The target is CsgH, a chaperone of curli-like amyloid fiber formation from Hymenobacter, represented by this sequence: MLQGGQAPSAPAACQAYLETRLEGNILTLRGQGQNNTAQPLHLRYELITSRQGQAGTSRNAQSGSVTLVPNHKTTLSQTSFNVSPADHYQVHLRLLDSNNHVLAHDSLLQ

The starting binder is a nanobody of 123 residues: QVQLVESGGGLVQAGGSLRLSCAASGSISNINRMGWYRQAPGKERELVAAIFRDGSTYYADSVKGRFTISRDNAKNTVYLQMNSLKPEDTAVYYCNFEILRDYSGSSDDGEYWGKGTPVTVSS

Computed backbone of the complex, before any changes:
């Protein structure tokens, strides 16, 4: 059976945003969350970076608790690391509820 | 390890005012948010007010116009001026600092909490 029709989704309760900046060989990642509800949201976040370079693959993970207030884009995490021009990297940011359900995510591939 | 120390709580009549203070006992870098939570008996802890690194603020609807958050960044101190107090403001008030995380692998989860200061507003 083919998937039934998809209704337009309701607005998400929150949104995740990744920002990156490369200056020379330093890549800075900033993870942000925005709360689309009228009440504070108490969430967990995960920021996972995978890098593939000539010397192999590496992975960095950050996580923590955060409170997202309405009408504010909250910075969750910021990290910097060296990259080579030939490196490939993948970044995932997730916002999770207390039951570890993913409420929002953003990702970046380079 | 760093401790947050609240002061300024107590007993006050409805309509009165209190000013809460919260200071860190040591150095904290990269503070992203300073905030005040409260917990009344039998209720869940709620965020009352917050002030962010960029100076923007948040207030719960129940306190808007009556409470003012402010800070002294040089002293890593946050204040809550509470005016026009009501019996429903009765709670233990907790200070909370959240840091901008720039490293993973620590046992810290990026927050510091005070032990709380009781506030009782009598009718």
């Amino acid at each position: 059976m083919l998937q039934g029709g998809q209704a337009p989704s309701a607005p998400a309760a929150c949104q995740a945003y990744l920002e990156t900046r490369l200056e020379g060989n330093i890549l800075t990642l900033r993870g942000q969350g925005q709360n689309n509800t009228a009440q504070p949201l108490h969430l967990r976040y995960e920021l996972i970076t995978s890098r593939q370079g000539q010397a192999g693959t590496s992975r960095n993970a950050q996580s923590g608790s955060v409170t997202l207030v309405p009408n504010h884009k909250t910075t969750l995490s910021q990290t910097s690391f060296n990259v080579s021009p030939a490196d490939h990297y993948q970044v995932h940011l997730r916002l999770l509820d207390s039951n570890n359900h993913v409420l929002a995510h953003d990702s970046l591939l380079q | 390890q760093v401790q947050l120390v609240e002061s300024g709580g107590g007993l006050v009549q409805a309509g009165g005012s209190l000013r809460l203070s919260c200071a860190a006992s040591g150095s904290i870098s990269n503070i992203n948010r300073m905030g005040w939570y409260r917990q009344a008996p039998g209720k869940e802890r709620e965020l009352v007010a917050a002030i962010f690194r960029d100076g923007s603020t948040y207030y719960a609807d129940s306190v808007k116009g009556r409470f003012t958050i402010s800070r002294d960044n040089a002293k890593n101190t946050v204040y809550l001026q509470m005016n026009s107090l009501k019996p429903e403001d009765t709670a233990v008030y907790y200070c909370n600092f959240e840091i901008l995380r720039d490293y993973s692998g620590s046992s810290d989860d990026g927050e510091y909490w005070g032990k709380g200061t009781p506030v009782t507003v009598s009718s």

Numbering is sequential along each chain, with no antibody scheme applied. All structures and outcomes here are computational predictions, untested by experiment.

The site consists mostly of β-strands. The binder's CDR3 meets them through L100, which rests on target T75, S77 and Q78, and R101, which hydrogen-bonds to target Y45 and the backbone of S65 and Q78. Binder N32 bonds to the backbone of target T75, and framework Y37 to target T67. CDR2 covers the target's loop residues P40, V69 and P70 and the adjoining H72. All mutations are in the binder, each set being compared with the best design so far, called the parent sequence.

The mutant F52N/D102Q/S104Q scores below the parent sequence. F52 lies against target V69 and H72, whereas D102 and S104 contribute little contact. The mutant cannot be placed reliably on the target, so its contacts are unknown, but a small polar amide plausibly covers valine poorly.

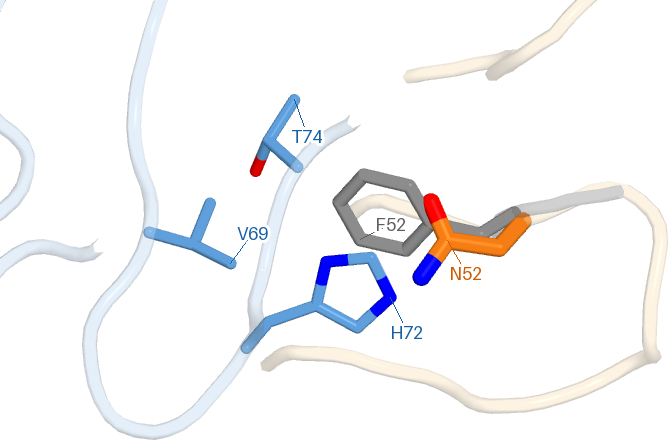
F52N laid onto the parent's pose near target V69 and H72, with the old side chain gray, the new one orange and target residues blue. Only one of the repeated predictions is pictured each time, with dashes for its possible hydrogen bonds; only those that persist from model to model count as bonds in the text.

With R101G/D102E/S104R, predicted binding is reduced. No dependable pose emerges. Glycine removes the side chain that reaches target Y45 and may also loosen a backbone paired with target Q78, although the other mutations could share responsibility.

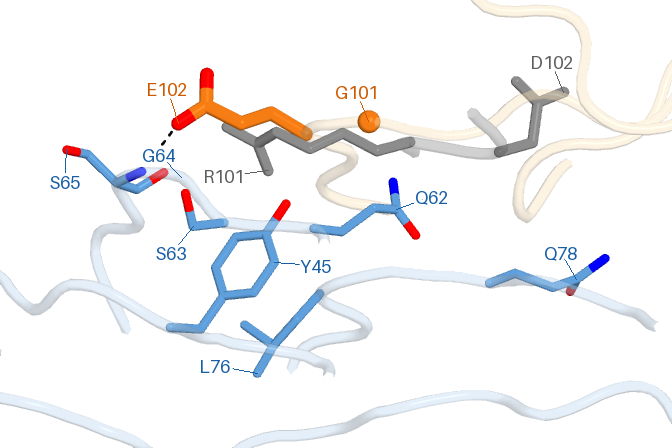
R101G and D102E beside target Y45, Q62, S65 and Q78.

F52L/L100S/S104Q is inferior by the score. Its position on the target is uncertain. Leucine keeps position 52 hydrophobic, but serine strips away most of the surface that L100 presents to target T75, S77 and Q78, making it a reasonable suspect.

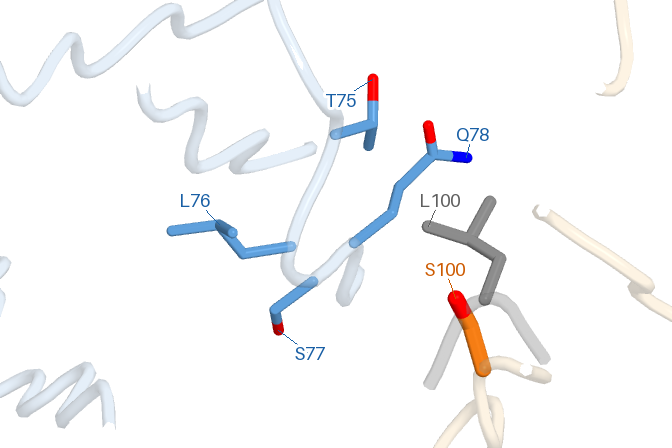
L100S superimposed on the parent's pose at target T75 to Q78.

Predicted binding falls with L100N/D102K/E111L. Here too a polar residue replaces L100, and the complex is poorly defined. Both other mutations remove an acid from the edge of the interface, so the effects of packing and charge cannot be separated.

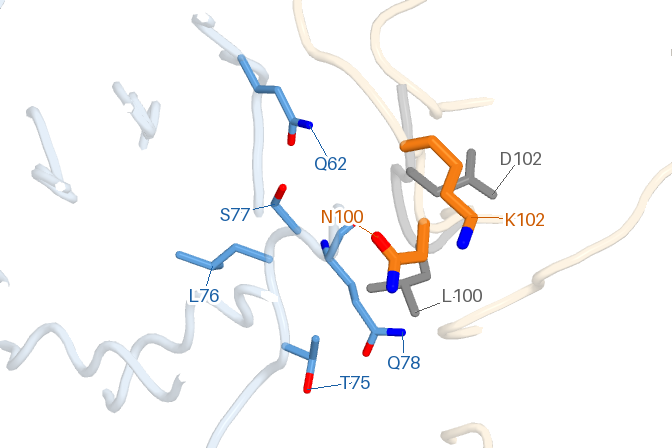
L100N and D102K set onto the parent's pose near target Q62 and T75 to Q78.

The mutant Y58R/D102E/S104K scores below its parent. The Y58 ring lies on target P40, V69 and P70, and aromatic faces generally stack well against proline. Flexible, charged arginine probably suits this surface less, though the model offers no reliable pose to inspect.

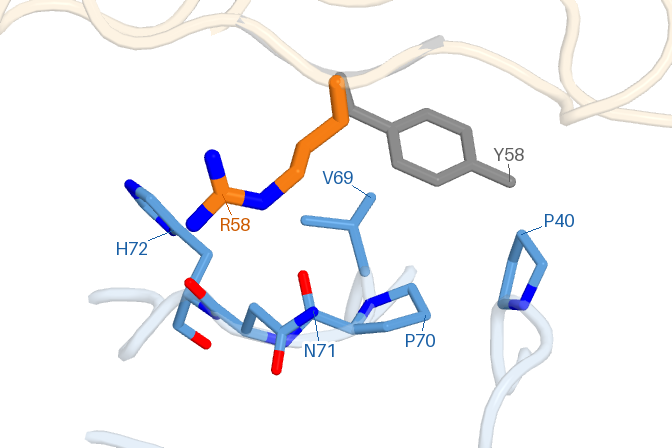
Y58R overlaid on the parent's pose by target P40, V69 and P70.

R33F/Y103F/E111T is superior by the score. F33 packs against target T67, which arginine only brushed. Y103 merely grazed target Q62, but F103 settles against target L47, T49, N60 and T79, while position 111 remains peripheral. Binder R101 exchanges its packing on target Y45 for a bond to the S63 backbone, binder E98 gains contact with target V66, and binder D109 bonds to target S65. Losing the hydroxyl may let ring 103 sit among leucine and threonine methyl groups, although no mutation is tested alone. This mutant becomes the parent sequence.

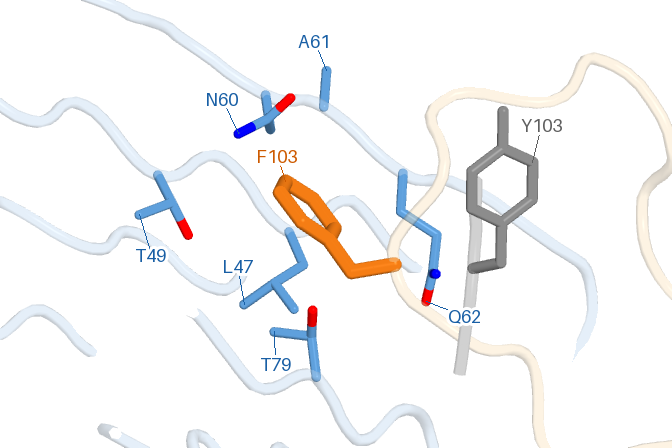
Y103F among target L47, T49, N60 and T79.

Predicted binding is greatly reduced by F52W/Y58N/S104D. Both aromatic contacts of CDR2 change at once, and no trustworthy pose remains. Tryptophan may crowd target V69 and H72, while asparagine would leave much of the proline surface uncovered.

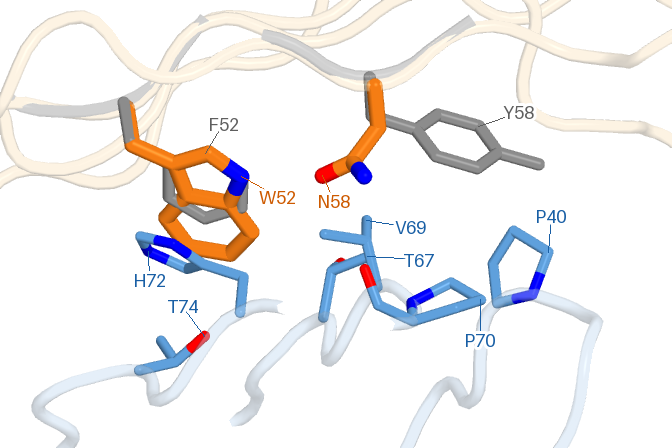
F52W and Y58N laid onto the parent's pose near target P40, V69, P70 and H72.

N32L/L100A/D102F scores far below the parent sequence. The model cannot settle on a placement. Leucine lacks the amide with which N32 bonds to the backbone of target T75, and alanine shortens the packing side chain at 100, so two neighboring supports may be lost together.

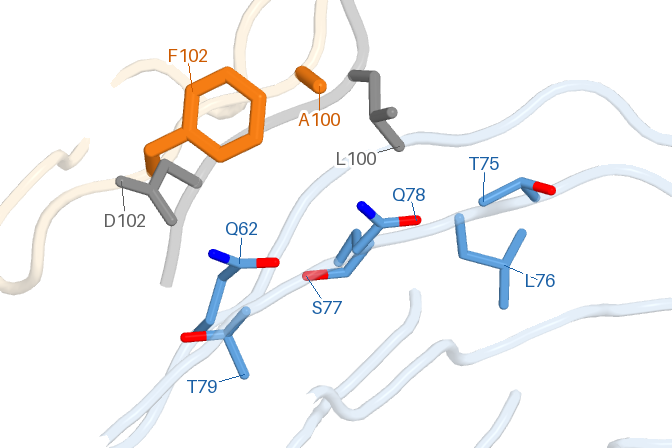
D102F and L100A superimposed on the parent's pose near target Q62 and T75 to T79.

The mutant N32Y/Y58L/G105S is markedly inferior by the score. It also lacks a well-defined complex. Tyrosine is probably too long to reproduce the N32 hydrogen bond, and leucine offers no flat face to the target's prolines. G105 has no consistent contact to lose.

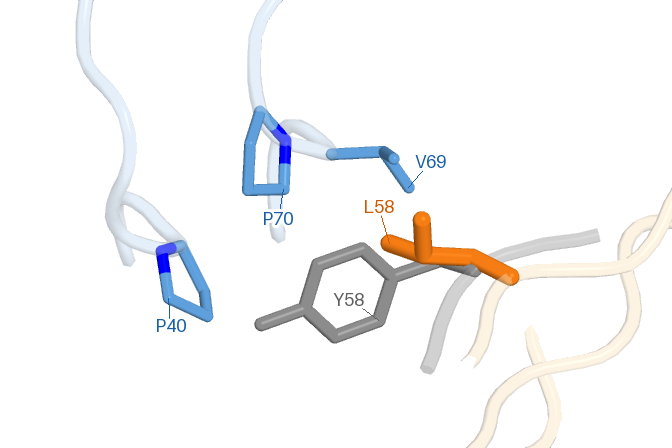
Y58L beside target P40, V69 and P70.

For D102L/F103L/G105L, predicted binding is reduced. L102 loses the backbone bond to target Q62 and only skims Q78. L103 keeps target T79 but gives up L47, T49 and N60, and L105 finds no lasting partner. Added hydrophobicity apparently achieves little when the side chains do not fit against the target.

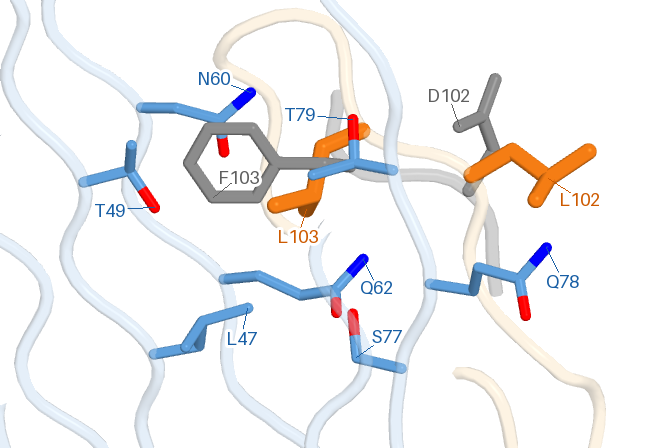
F103L and D102L near target L47, T49, N60, Q62 and T79.

F52M/S56L/E98L scores well below its parent. E98 hydrogen-bonds to both the side chain and the backbone of target T67, and S56 bonds to target H72. Leucine side chains can do neither, a likely reason that no convincing pose is found. The effect of methionine is unresolved.

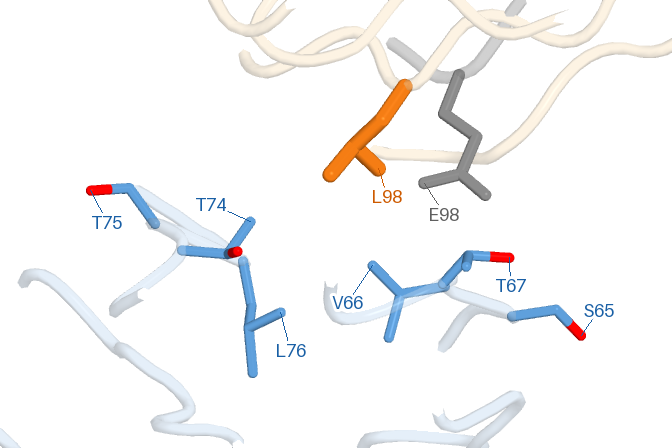
E98L next to target S65, V66 and T67.

With S56N/F103V/D109Y, predicted binding drops sharply. The mutant's contacts cannot be assigned. Valine is probably too short to span the patch beneath F103, and the other mutations replace the residues that bond to target H72 and S65.

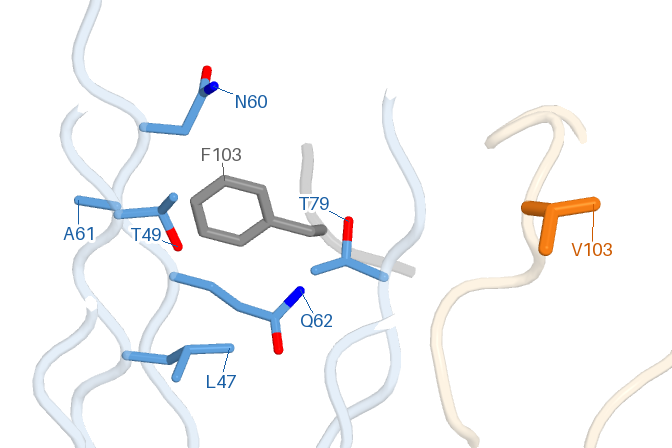
F103V set onto the parent's pose at target L47, T49, N60 and T79.

N32S/Y58N/D108A is much inferior by the score. Again the placement is unreliable. D108 only grazes target S63, so suspicion falls on the shortened hydrogen-bonding residue at 32 and the missing ring at 58.

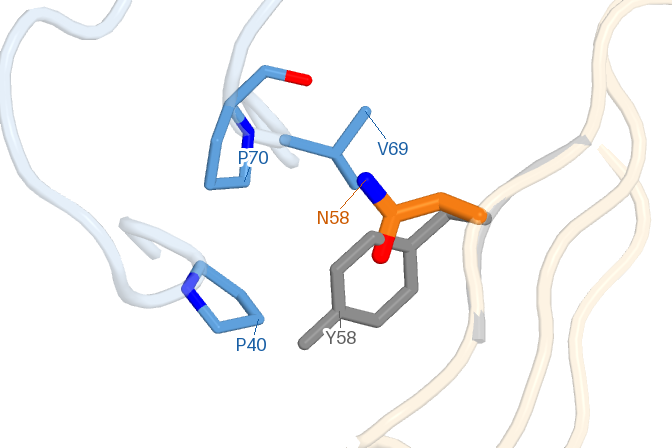
Y58N overlaid on the parent's pose by target P40, V69 and P70.

The double mutant L100F/R101I scores below the parent sequence. F100 contacts target L76 and S77, relinquishing T75 and Q78. I101 loses the arginine's packing on target Q62 and its bond to the S63 backbone. Binder D102 also loses its bond to target Q62, and binder F103 leaves target T49, suggesting that the disturbance spreads along CDR3.

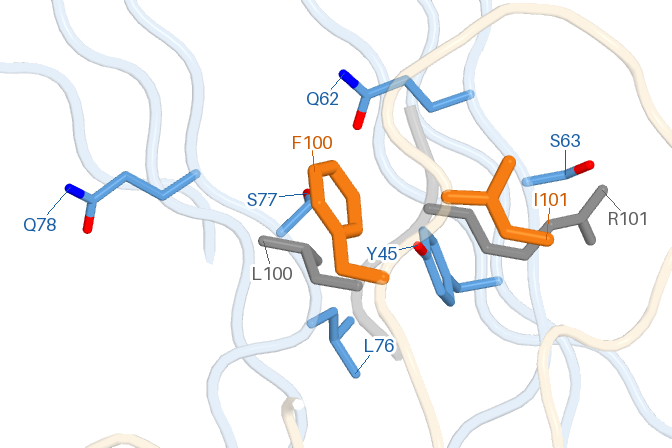
R101I and L100F near target Y45, Q62, S63 and L76 to Q78, with the parent laid onto the mutant's pose.

Predicted binding is strongly reduced in L100R/R101Y. No credible pose is obtained. Arginine moved one position along evidently does not compensate, perhaps because it now occupies a compact packing site while tyrosine cannot reproduce its reach at 101.

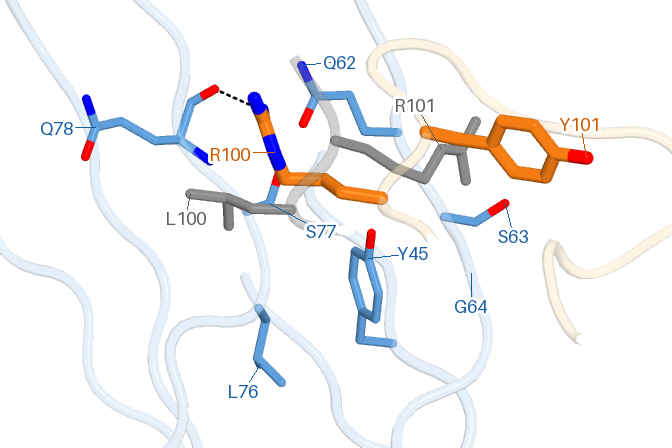
R101Y and L100R beside target Y45, Q62, S63 and L76 to Q78.

The mutant F52L/N96R scores far above its parent. L52 packs on target V69 and H72, just as phenylalanine did, and binder D54 gains a hydrogen bond to H72. R96 comes lightly against target S65 and T67, where asparagine had no regular contact. The smaller leucine may let CDR2 seat more closely, but these modest changes do not fully explain so large a gain. F52L also appeared in a lower-scoring mutant with L100S/S104Q, which shows how much context matters. Both mutations pass into the parent sequence.

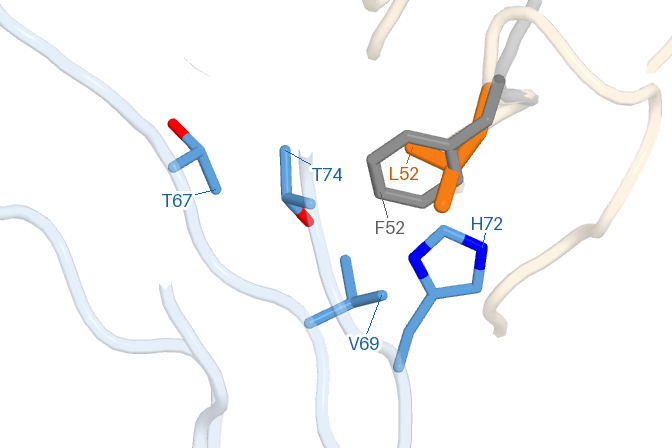
F52L near target T67, V69, H72 and T74.

L100W/D102Y is far inferior by the score. W100 touches target Q78 in place of T75 and S77, and the backbone bond from position 102 shifts from target Q62 to T79. Binder R101 loses target Q62 and S63, while binder F103 loses target T79. The two bulky rings appear to push CDR3 out of its arrangement.

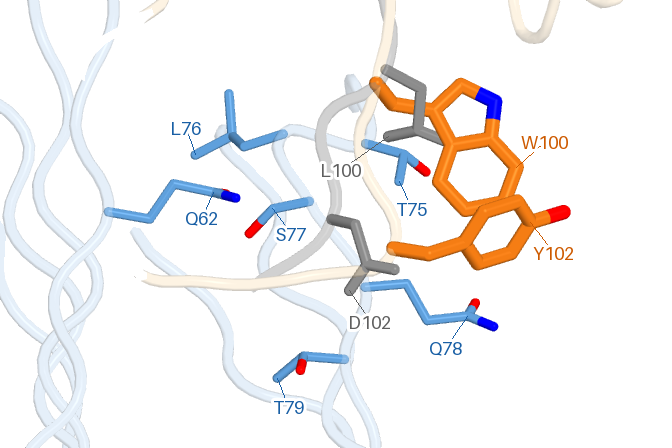
L100W and D102Y near target Q62 and T75 to T79.

With D102Q/F103Q, predicted binding is essentially unchanged. Q103 gives up the ring's packing on target L47 and T79 but makes a backbone bond to Q62, which position 102 no longer does. This exchange may offset the loss, and it shows that an aromatic residue at 103 is not indispensable in this background. The parent sequence is retained.

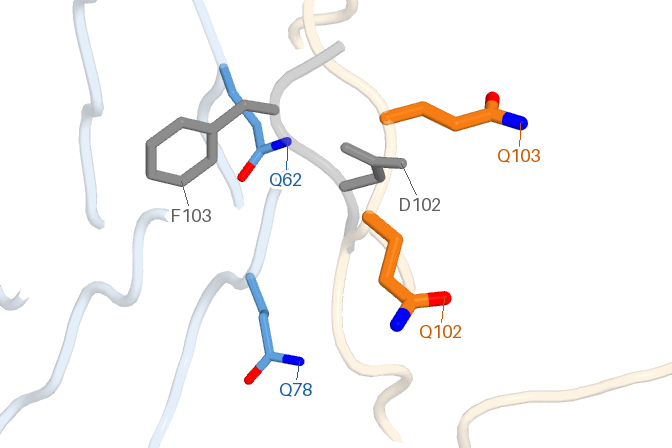
F103Q and D102Q by target Q62 and Q78, with the parent laid onto the mutant's pose.

I99V/L100V/G105S scores above the parent sequence. V100 keeps target T75 and S77 and adds Q78, while V99 lightly touches target L76. S105 makes a backbone bond to target Q62. Binder R101 gains a bond to target Y45 and pairs its backbone with that of target L76. Valine is compact and favors extended backbones, so it may help CDR3 lie along the target strand, though the credit belongs to the set. These mutations are kept.

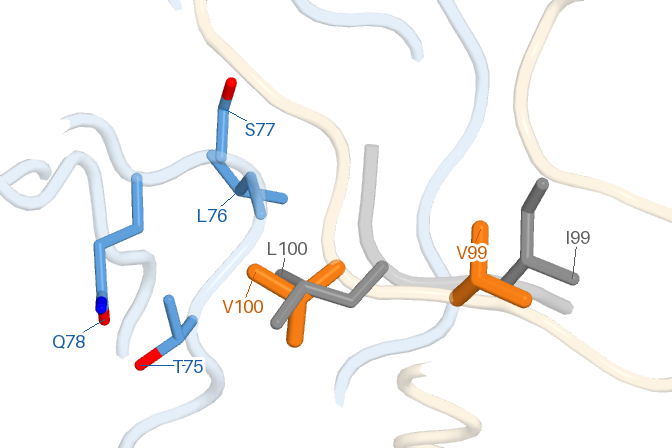
L100V and I99V along target T75 to Q78.

The best design overall carries R33F/F52L/N96R/I99V/L100V/Y103F/G105S/E111T, scores far above the starting nanobody and has a confidently predicted interface: QVQLVESGGGLVQAGGSLRLSCAASGSISNINFMGWYRQAPGKERELVAAILRDGSTYYADSVKGRFTISRDNAKNTVYLQMNSLKPEDTAVYYCRFEVVRDFSSSSDDGTYWGKGTPVTVSS

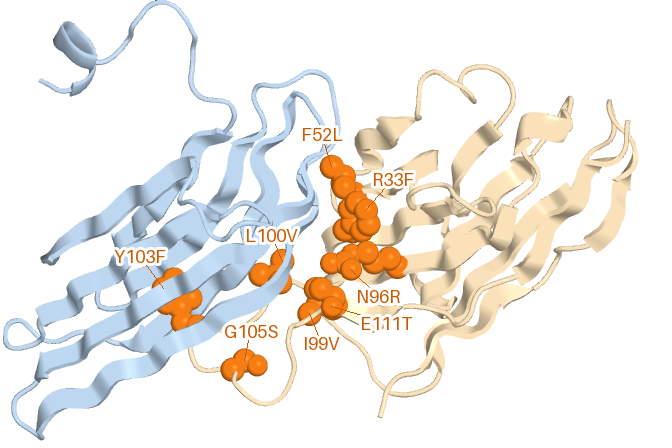
The final complex, with the target pale blue, the binder pale orange and side chains that differ from the start as orange spheres.

For this target, the predictions favor a CDR3 that runs closely along the strand from T75 to T79. Binder position 100 is best served by a compact aliphatic residue, preferably valine, and 101 by arginine, which reaches target Y45, Q62 and S63 while its backbone pairs with L76 and Q78. Phenylalanine at 103 covers target L29, L47, T49 and T79 in the final model, although glutamine is tolerated in one combination.

Around the target's loop residues, the preferred arrangement is tyrosine at binder position 58 over the prolines, leucine at 52 against V69 and H72, and aspartate at 54 bonded to H72. Target T67 is met by binder F33, Y37 and E98, and the backbone of target T75 by binder N32. Since every mutant changes several residues, these preferences remain inferences. The predictions argue against polar, very small or bulky residues at 100, against replacing R101 or Y58, and against disturbing the hydrogen bonds of N32 and E98.